The target is an FCD domain-containing protein from Enterocloster aldenensis, possibly a single domain of it.

Target sequence: MLSITVRRTLTLLNQLGAVQSINGVGSKILSTEDSLKNYDMTRPMIRKRLLDFVQSLQIFAMTCRACVKSIKAQAIGLWKDRLAYIRENFRYESVVFASLEIIPLCSPNQVIQEIYNQLPSLLLWGYPLRSMHGSREEINAFYLPHINLLSESLERGDWDGLAAELEDLLFYELRFSAARLGELGIKEASGLVISQS

Starting antibody Fv, numbered sequentially along each chain: VH: QVQLVQSGAEVKKPGASVKVSCKASGYTLTDSNIQWVRQAPGQGLEWMGEIIYGKSATEYTENFKDRVTMTRDTSTSTVYMELSSLRSEDTAVYYCARLMVKDKGLDFSMVWGQGTLVTVSS VL: DIQMTQSPSSLSASVGDRVTITCGASENGRRLVNWYQQKPGKAPKLLIYGNNILLDGVPSRFSGSGSGTDFTLTISSLQPEDFATYYCQNGRFGGKTFGQGTKVEIK

The predicted pose of the binder on its target:
Amino acid sequence: MLSITVRRTLTLLNQLGAVQSINGVGSKILSTEDSLKNYDMTRPMIRKRLLDFVQSLQIFAMTCRACVKSIKAQAIGLWKDRLAYIRENFRYESVVFASLEIIPLCSPNQVIQEIYNQLPSLLLWGYPLRSMHGSREEINAFYLPHINLLSESLERGDWDGLAAELEDLLFYELRFSAARLGELGIKEASGLVISQS
Amino acid sequence: QVQLVQSGAEVKKPGASVKVSCKASGYTLTDSNIQWVRQAPGQGLEWMGEIIYGKSATEYTENFKDRVTMTRDTSTSTVYMELSSLRSEDTAVYYCARLMVKDKGLDFSMVWGQGTLVTVSS
Amino acid sequence: DIQMTQSPSSLSASVGDRVTITCGASENGRRLVNWYQQKPGKAPKLLIYGNNILLDGVPSRFSGSGSGTDFTLTISSLQPEDFATYYCQNGRFGGKTFGQGTKVEIK
Repeated sequence: MLSITVRRTLTLLNQLGAVQSINGVGSKILSTEDSLKNYDMTRPMIRKRLLDFVQSLQIFAMTCRACVKSIKAQAIGLWKDRLAYIRENFRYESVVFASLEIIPLCSPNQVIQEIYNQLPSLLLWGYPLRSMHGSREEINAFYLPHINLLSESLERGDWDGLAAELEDLLFYELRFSAARLGELGIKEASGLVISQS
Repeated sequence: QVQLVQSGAEVKKPGASVKVSCKASGYTLTDSNIQWVRQAPGQGLEWMGEIIYGKSATEYTENFKDRVTMTRDTSTSTVYMELSSLRSEDTAVYYCARLMVKDKGLDFSMVWGQGTLVTVSS
Repeated sequence: DIQMTQSPSSLSASVGDRVTITCGASENGRRLVNWYQQKPGKAPKLLIYGNNILLDGVPSRFSGSGSGTDFTLTISSLQPEDFATYYCQNGRFGGKTFGQGTKVEIK
């Protein structure tokens, strides 16, 4: 289920041509094809949203592992269904956003849940950067092994493995995104990244 | 059929620079990631770095990041690797390579350039 | 950069033998590993991408597996054309460094 804020952000990004929803009611797989071309990087609002994205991705990367340790049975079924749907729709970069949708279901911490209710709308602004992996096929080739690792850990009930693999992917996404923003003229993005951990 | 054609062998003095080209033929590969790998005589493979889609998105190993520059000329479908401050231990064959991915990422292969011998001698 | 350590550095085997080559990563955590074959005077050939994805045209006797920091390439029944040097490569983040190589020689 998507919050009102997430739906508003998706509507704006879709109107800008930056994101395309490719599934129906309630659940979405995002497309990032050609979306980066529609960002005017000279606009202060676009630059601000991309910096907010880097900072929100950092929170996701730093906190996701703690949340995954408490996975409930209904979240397992949802994970399996989402990974299968992502494979069928050939939009493998969607695994990052799908993880955001599922992770809050696992945490009893209400402050974490409130933070995670806000993360998807902030993170959506940076999803077009995934196109900088290359062609559609190169994007999918990058994410496929990571989807396989997550699926294997999920199949074995290896929650520590699942958490570690997601955390590693998210910290890479953070470094990748900050570097790519620097190439696009948003040099301050790398100064916002908290190194290691 | 896609091929990567590299520039010819070079002989350099220590302290000089070398710039090796890698040109795609058969298709325009402006959106492709190109990796550079070298191999000294009798030694193993050494990954140097890659140039990612776009103007200057690059990733280098620590060994090379202060001496290597990879660039792309999209109008000619050519990628360049420039290694500066050459030493005798930089004598090697230098390869460019690209992962070929077709049919929505289901068919994988790797295309290699023919290799470029760079000899560094005093 | 991630250090990739292969074992053994060389081995001798007969046609029909099962061969296992091990690759370890310097950092803890789950890794993705690619496997390459190289014959003298030739460019390397990618065999396995992302632990266990066989490239098109690679015989099914080749397989890859791994967990944690330890990864293996297995040749279930060695053939004459399999005598070569094999390299693992970090297929994940942080520099795609190669292992030192394992030379597989005829016994």

All structures and binding outcomes here are model predictions, not measurements.

Q: Heavy K104 rests against target F90, and light L32 against target P145 and L149. What do heavy K104I and light L32F do to predicted affinity?

A: They reduce it sharply, so the starting design remains the baseline. The model cannot place this mutant with confidence. A phenylalanine ring may fit poorly in the leucine's space, but either mutation could be responsible.

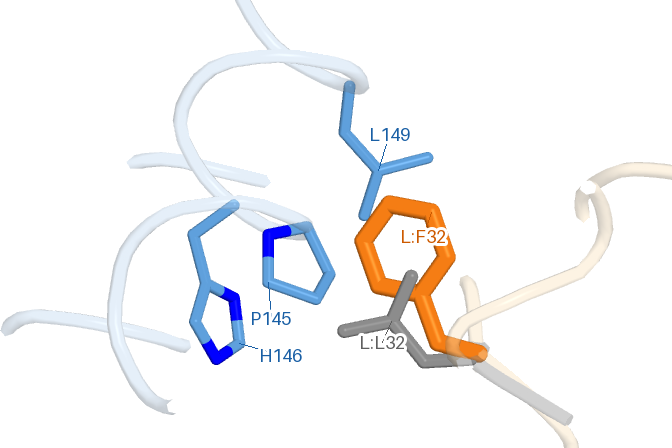
Light L32F, laid onto the earlier pose near target P145, H146 and L149, with the old side chain gray, the new one orange and target residues blue. Dashes in these pictures mark polar contacts in a single prediction; a bond that most other predictions lack is treated as absent in the text.

Q: Heavy S56 grazes target E183, while light F93 nestles among target F142, H146, D168, L169 and Y172. What do heavy S56G and light F93I do to binding?

A: They greatly weaken predicted binding, and both are dropped. No reliable pose emerges. Isoleucine probably cannot cover this partly aromatic patch as a flat ring does, though the glycine may also unsettle its loop.

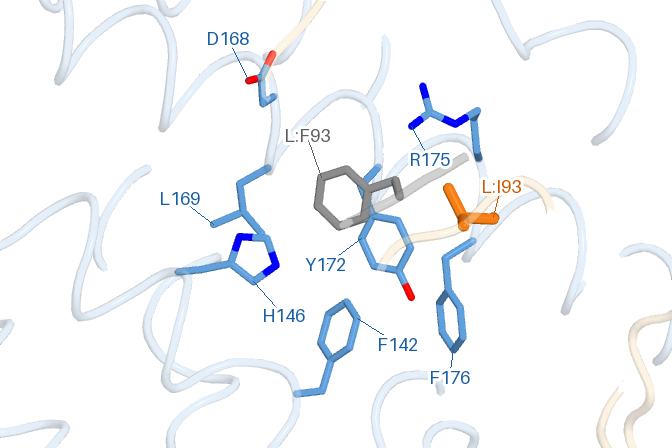
Light F93I among target F142, H146, D168, L169, Y172, R175 and F176.

Q: Heavy A57 hydrogen-bonds through its backbone to target E183, and heavy V101 touches target E137 and A141. With heavy A57F and V101M, does the antibody hold on as well as before?

A: Yes, it is predicted to hold on better, and this mutant becomes the baseline. F57 lies against target Y172, R175, F176, A179 and R180. M101 reaches target Y92, N140, A141 and L144 and makes a backbone hydrogen bond with E137. Heavy E59 also gains a salt bridge to target R175. Both larger side chains plausibly bury more surface, though their contributions cannot be separated.

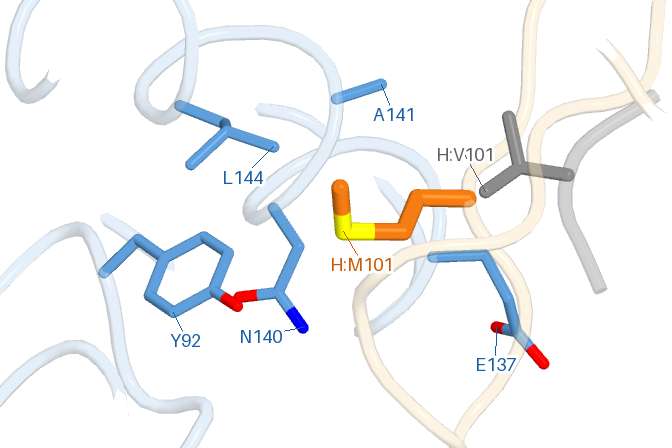
Heavy V101M with target Y92, E137, N140, A141 and L144.

Q: Heavy I52 brushes target M132, Y172 and R180, and light F93 occupies the patch around target F142 and Y172. How do heavy I52T and light F93M affect binding strength?

A: Predicted strength decreases, and the baseline stands. T52 only skims target R180. M93 keeps most of the ring's neighbours but loses target L169, and heavy M101 leaves target L144. Thinner nonpolar packing is a likely cause.

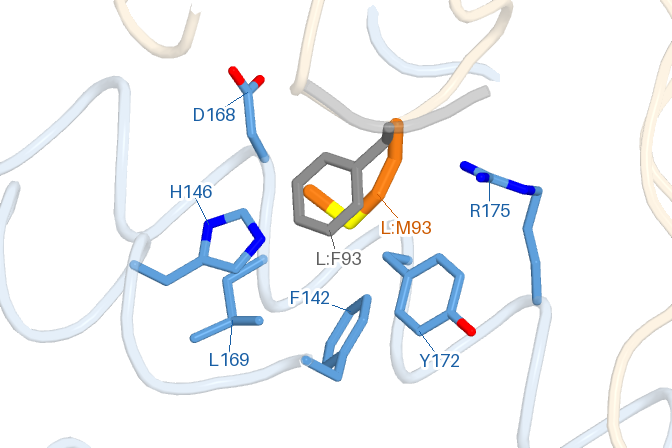
Light F93M with target F142, H146, D168, L169, Y172 and R175.

Q: Heavy D103 sits near the like charge of target E137. Light Y49, a framework residue, lies on target A141 and P145 and hydrogen-bonds to the A141 backbone. Would heavy D103I with light Y49A bind any differently from the baseline?

A: Yes, more weakly according to the model, so neither is kept. I103 removes the repulsion and meets target R136 and E137, but A49 makes no lasting contact. Losing the tyrosine's ring and hydrogen bond probably outweighs any relief.

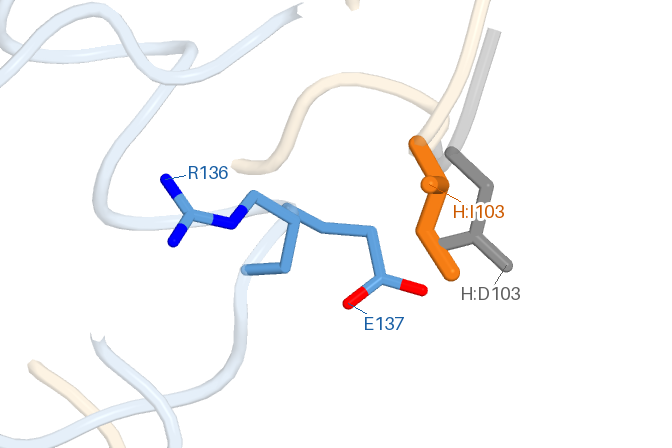
Heavy D103I beside target R136 and E137.

Q: In CDR-H3, heavy K102 lightly touches target E137, and heavy K104 target F90. Would heavy K102D and K104E tighten or loosen the grip?

A: The prediction is that they loosen it, so both lysines stay. E104 settles against target F90 and D102 remains near target E137, but heavy M100 and M101 lose their hold on E137. Added negative charge likely suits this acidic stretch of the target poorly.

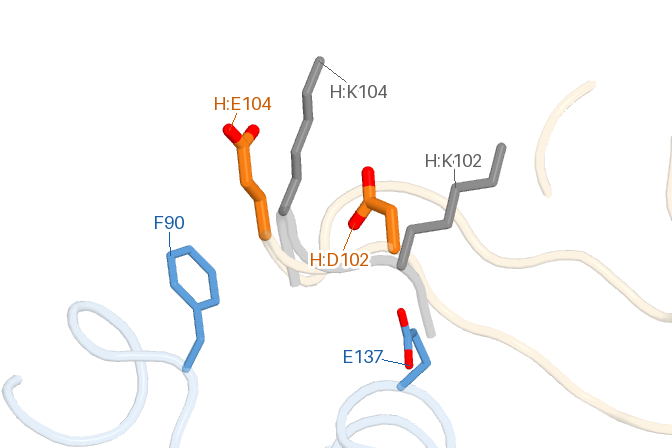
Heavy K104E and K102D with target F90 and E137.

Q: Heavy L99 makes glancing contact with target E138, and light L32 sits on target P145 and L149. What happens to affinity with heavy L99T and light L32V?

A: Predicted affinity falls steeply, leaving the baseline unchanged. The pose is too uncertain to read contacts from. Both replacements are shorter and branch close to the backbone, so they may fall short of the surface the leucines reach.

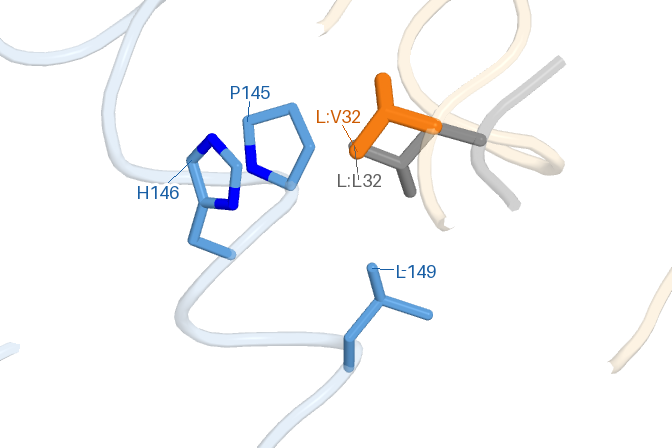
Light L32V near target P145, H146 and L149.

Q: Heavy M100 leans on target E137, and light R92 forms a salt bridge with target D168. What do heavy M100P and light R92K do to binding?

A: They strengthen predicted binding, and both enter the baseline. K92 pairs with target E165 as well as D168 and touches H146. P100 only skims target E137, E138 and A141, while heavy K102 takes over from M101 in bonding to the E137 backbone. Better charge pairing, a stiffer loop or both could explain the gain.

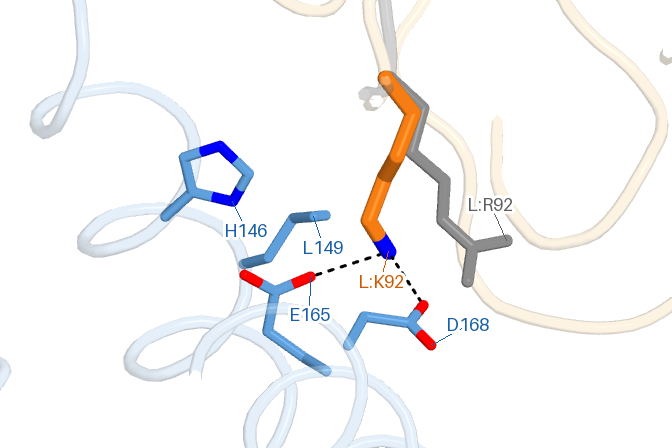
Light R92K with target H146, L149, E165 and D168.

Q: Light Y49 covers target A141 and P145, and light G50 just reaches P145. Does a mutant with light Y49R and G50I hold on as well as the baseline?

A: No, its predicted hold is far weaker, and it is set aside. The model finds no dependable pose. Arginine may substitute poorly for a ring on this nonpolar surface, and isoleucine may crowd the space glycine leaves open.

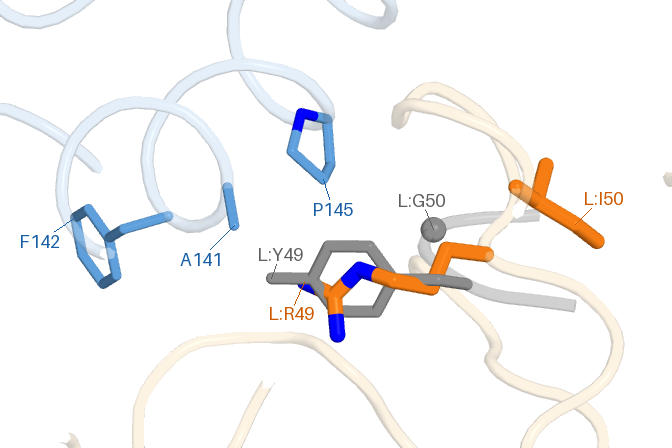
Light Y49R and G50I, laid onto the earlier pose near target A141, F142 and P145.

Q: Heavy K102 bonds backbone to backbone with target E137 and lies along N140, A141 and L144. Light G50 borders target P145. What is the impact of heavy K102N and light G50M?

A: Computed binding strength drops heavily, and the baseline stays. N102 keeps the backbone bond but loses the packing. M50 presses on target P145, the pose shifts, and light Y49 and I53 lose packing on target A141 and L144, respectively. Bulk at light 50 may push the antibody out of position, although the shorter heavy 102 could contribute.

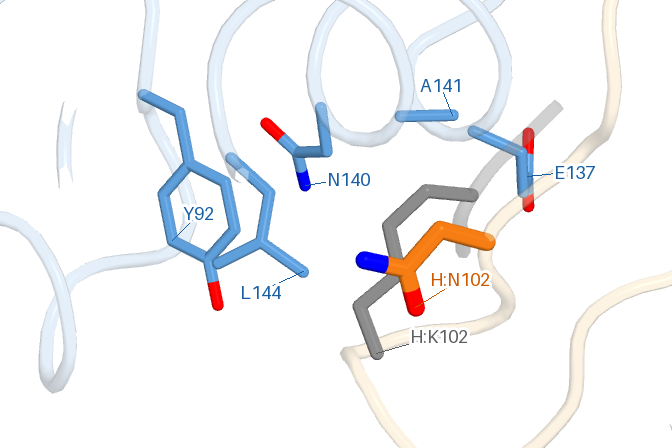
Heavy K102N with target Y92, E137, N140, A141 and L144.

Q: Light L32 and Y49 both contact target P145, with L32 also on target L149 and Y49 on target A141. Would light L32S and Y49I change how the antibody binds?

A: Yes, it is expected to bind much more weakly, so both are discarded. No trustworthy pose results. Removing a leucine and an aromatic ring together probably strips too much packing from around target P145.

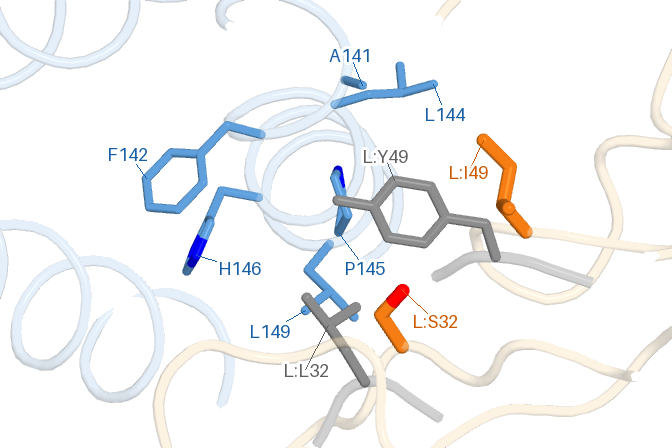
Light L32S and Y49I near target A141, F142, L144, P145, H146 and L149.

Q: Heavy F57 rests on target Y172, R175 and F176, and light Y49 on target A141 and P145. Would heavy F57P and light Y49S tighten or loosen the grip?

A: They loosen the modelled grip, and the baseline holds. P57 touches target E183 instead, S49 hardly reaches target P145, and the salt bridge from heavy E59 to target R175 disappears. Heavy D103 gains one with target R136, apparently too little to offset the lost rings.

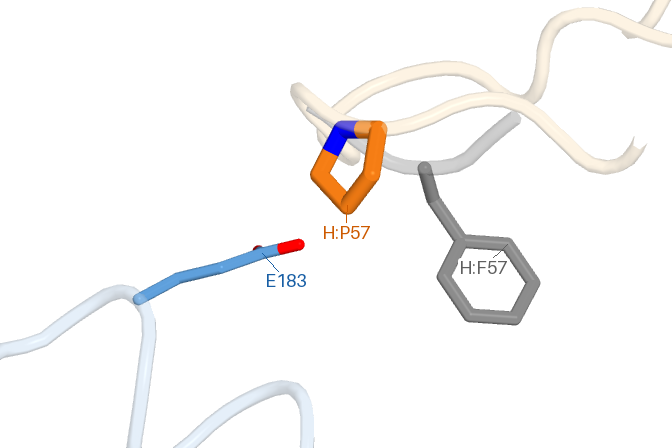
Heavy F57P near target E183, with the old binder laid onto the new pose.

Q: Heavy P100 skims target E137, E138 and A141, and light F93 contacts target F142, H146, D168, L169 and Y172. What do heavy P100I and light F93W do to affinity?

A: They leave predicted affinity about the same, and the baseline is retained. Both new residues keep their predecessors' neighbours. Elsewhere, heavy M101 gains packing while heavy E59 loses its salt bridge. The patch around light 93 seems to accept a larger aromatic ring.

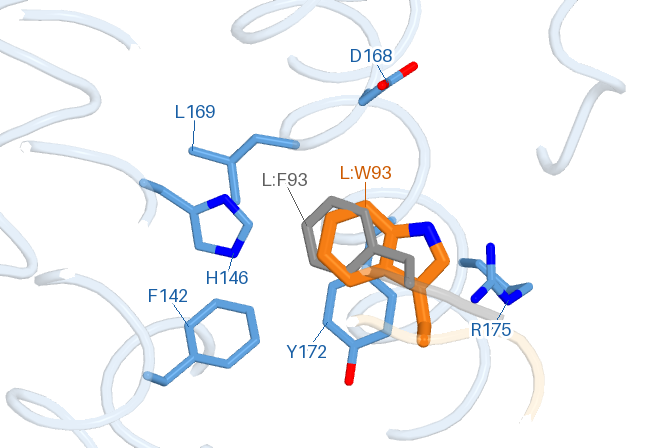
Light F93W among target F142, H146, D168, L169, Y172 and R175.

Q: Heavy G54 lies at the edge of target R180 and E183, and light L32 against target P145 and L149. What do heavy G54S and light L32Q do to binding?

A: They weaken it in the model, and neither is carried forward. Q32 still meets target P145 and L149, but S54 only brushes target E33, and heavy F57 loses target Y172 and R175. Serine may disturb CDR-H2, or polar glutamine may suit the nonpolar site less well.

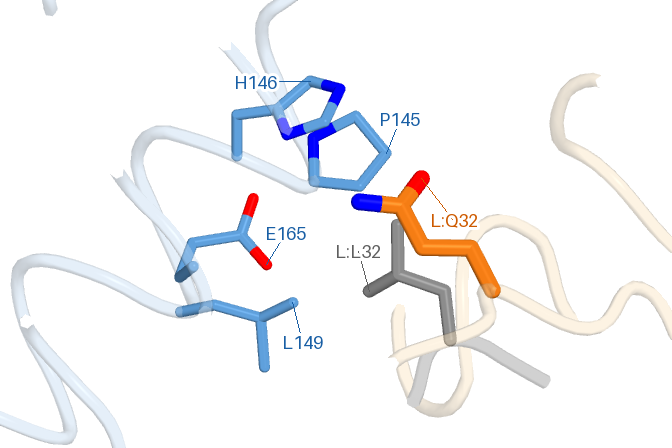
Light L32Q with target P145, H146, L149 and E165.

Q: Heavy N33 hydrogen-bonds to the target H133 backbone and, through its own backbone, to target E138. Light R30 makes a salt bridge with target D158 and touches G161. With heavy N33H and light R30V, is the hold as good as before?

A: Yes, and the predicted hold is better still, making this the baseline. H33 gives up the H133 bond, keeps the E138 bond and meets target F142. Heavy L99 also reaches F142, and heavy I52 reaches target F176. V30 has no stable contact. New packing on those phenylalanines may outweigh the lost polar contacts, but neither mutation is tested alone.

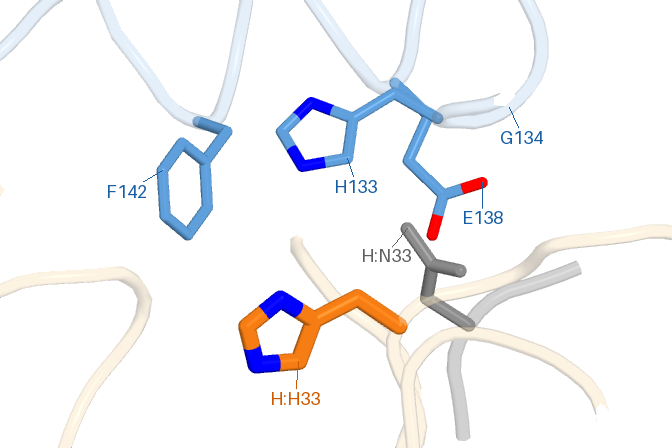
Heavy N33H with target H133, G134, E138 and F142.

Q: Heavy Y53 lies against target F176, R180 and E183. Light F93 fills its usual patch and hydrogen-bonds through its backbone to target H146. How do heavy Y53G and light F93K affect binding strength?

A: Predicted strength decreases, so the baseline is kept. G53 only grazes target M132, while K93 leaves the patch and sits beside the like charge of target R175. Lost aromatic packing and charge repulsion are plausible causes.

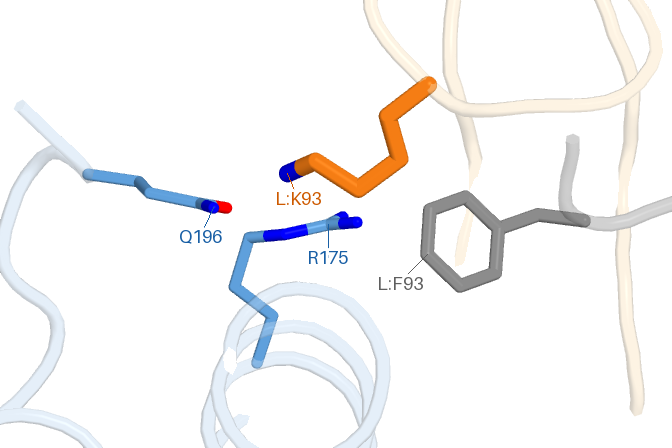
Light F93K with target R175 and Q196, the old binder laid onto the new pose.

Q: Which design is best overall?

A: It is the one carrying heavy N33H, A57F, M100P and V101M with light R30V and R92K. It has a confidently modelled interface and is predicted to bind far better than the start.

Its sequence: VH: QVQLVQSGAEVKKPGASVKVSCKASGYTLTDSHIQWVRQAPGQGLEWMGEIIYGKSFTEYTENFKDRVTMTRDTSTSTVYMELSSLRSEDTAVYYCARLPMKDKGLDFSMVWGQGTLVTVSS VL: DIQMTQSPSSLSASVGDRVTITCGASENGVRLVNWYQQKPGKAPKLLIYGNNILLDGVPSRFSGSGSGTDFTLTISSLQPEDFATYYCQNGKFGGKTFGQGTKVEIK

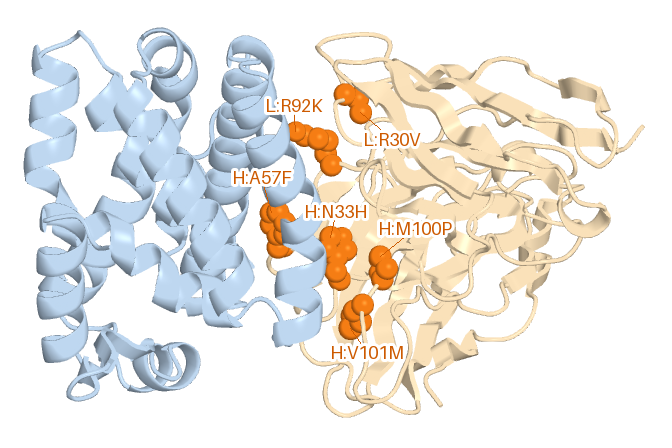
The whole final complex, with the target pale blue, the binder pale orange and side chains that differ from the start as orange spheres.

Q: What does this target want from a binder?

A: Mutations come in pairs throughout, so individual preferences are inferences. The predictions favor aromatic rings on the target's helices: phenylalanine or tryptophan at light 93 among target F142, H146, L169 and Y172, tyrosine at light 49 over target A141 and P145, and heavy Y53 and F57 around target F176. They also favor leucine at light 32 against target P145 and L149, and heavy H33 and L99 against target F142.

Among charges, they favor lysine at light 92 facing target D168, with heavy E59 opposite target R175 as a supporting contact. They disfavor bulk at light 50, added acids at heavy 102 and 104, and non-aromatic replacements at light 49, light 93, heavy 53 and heavy 57.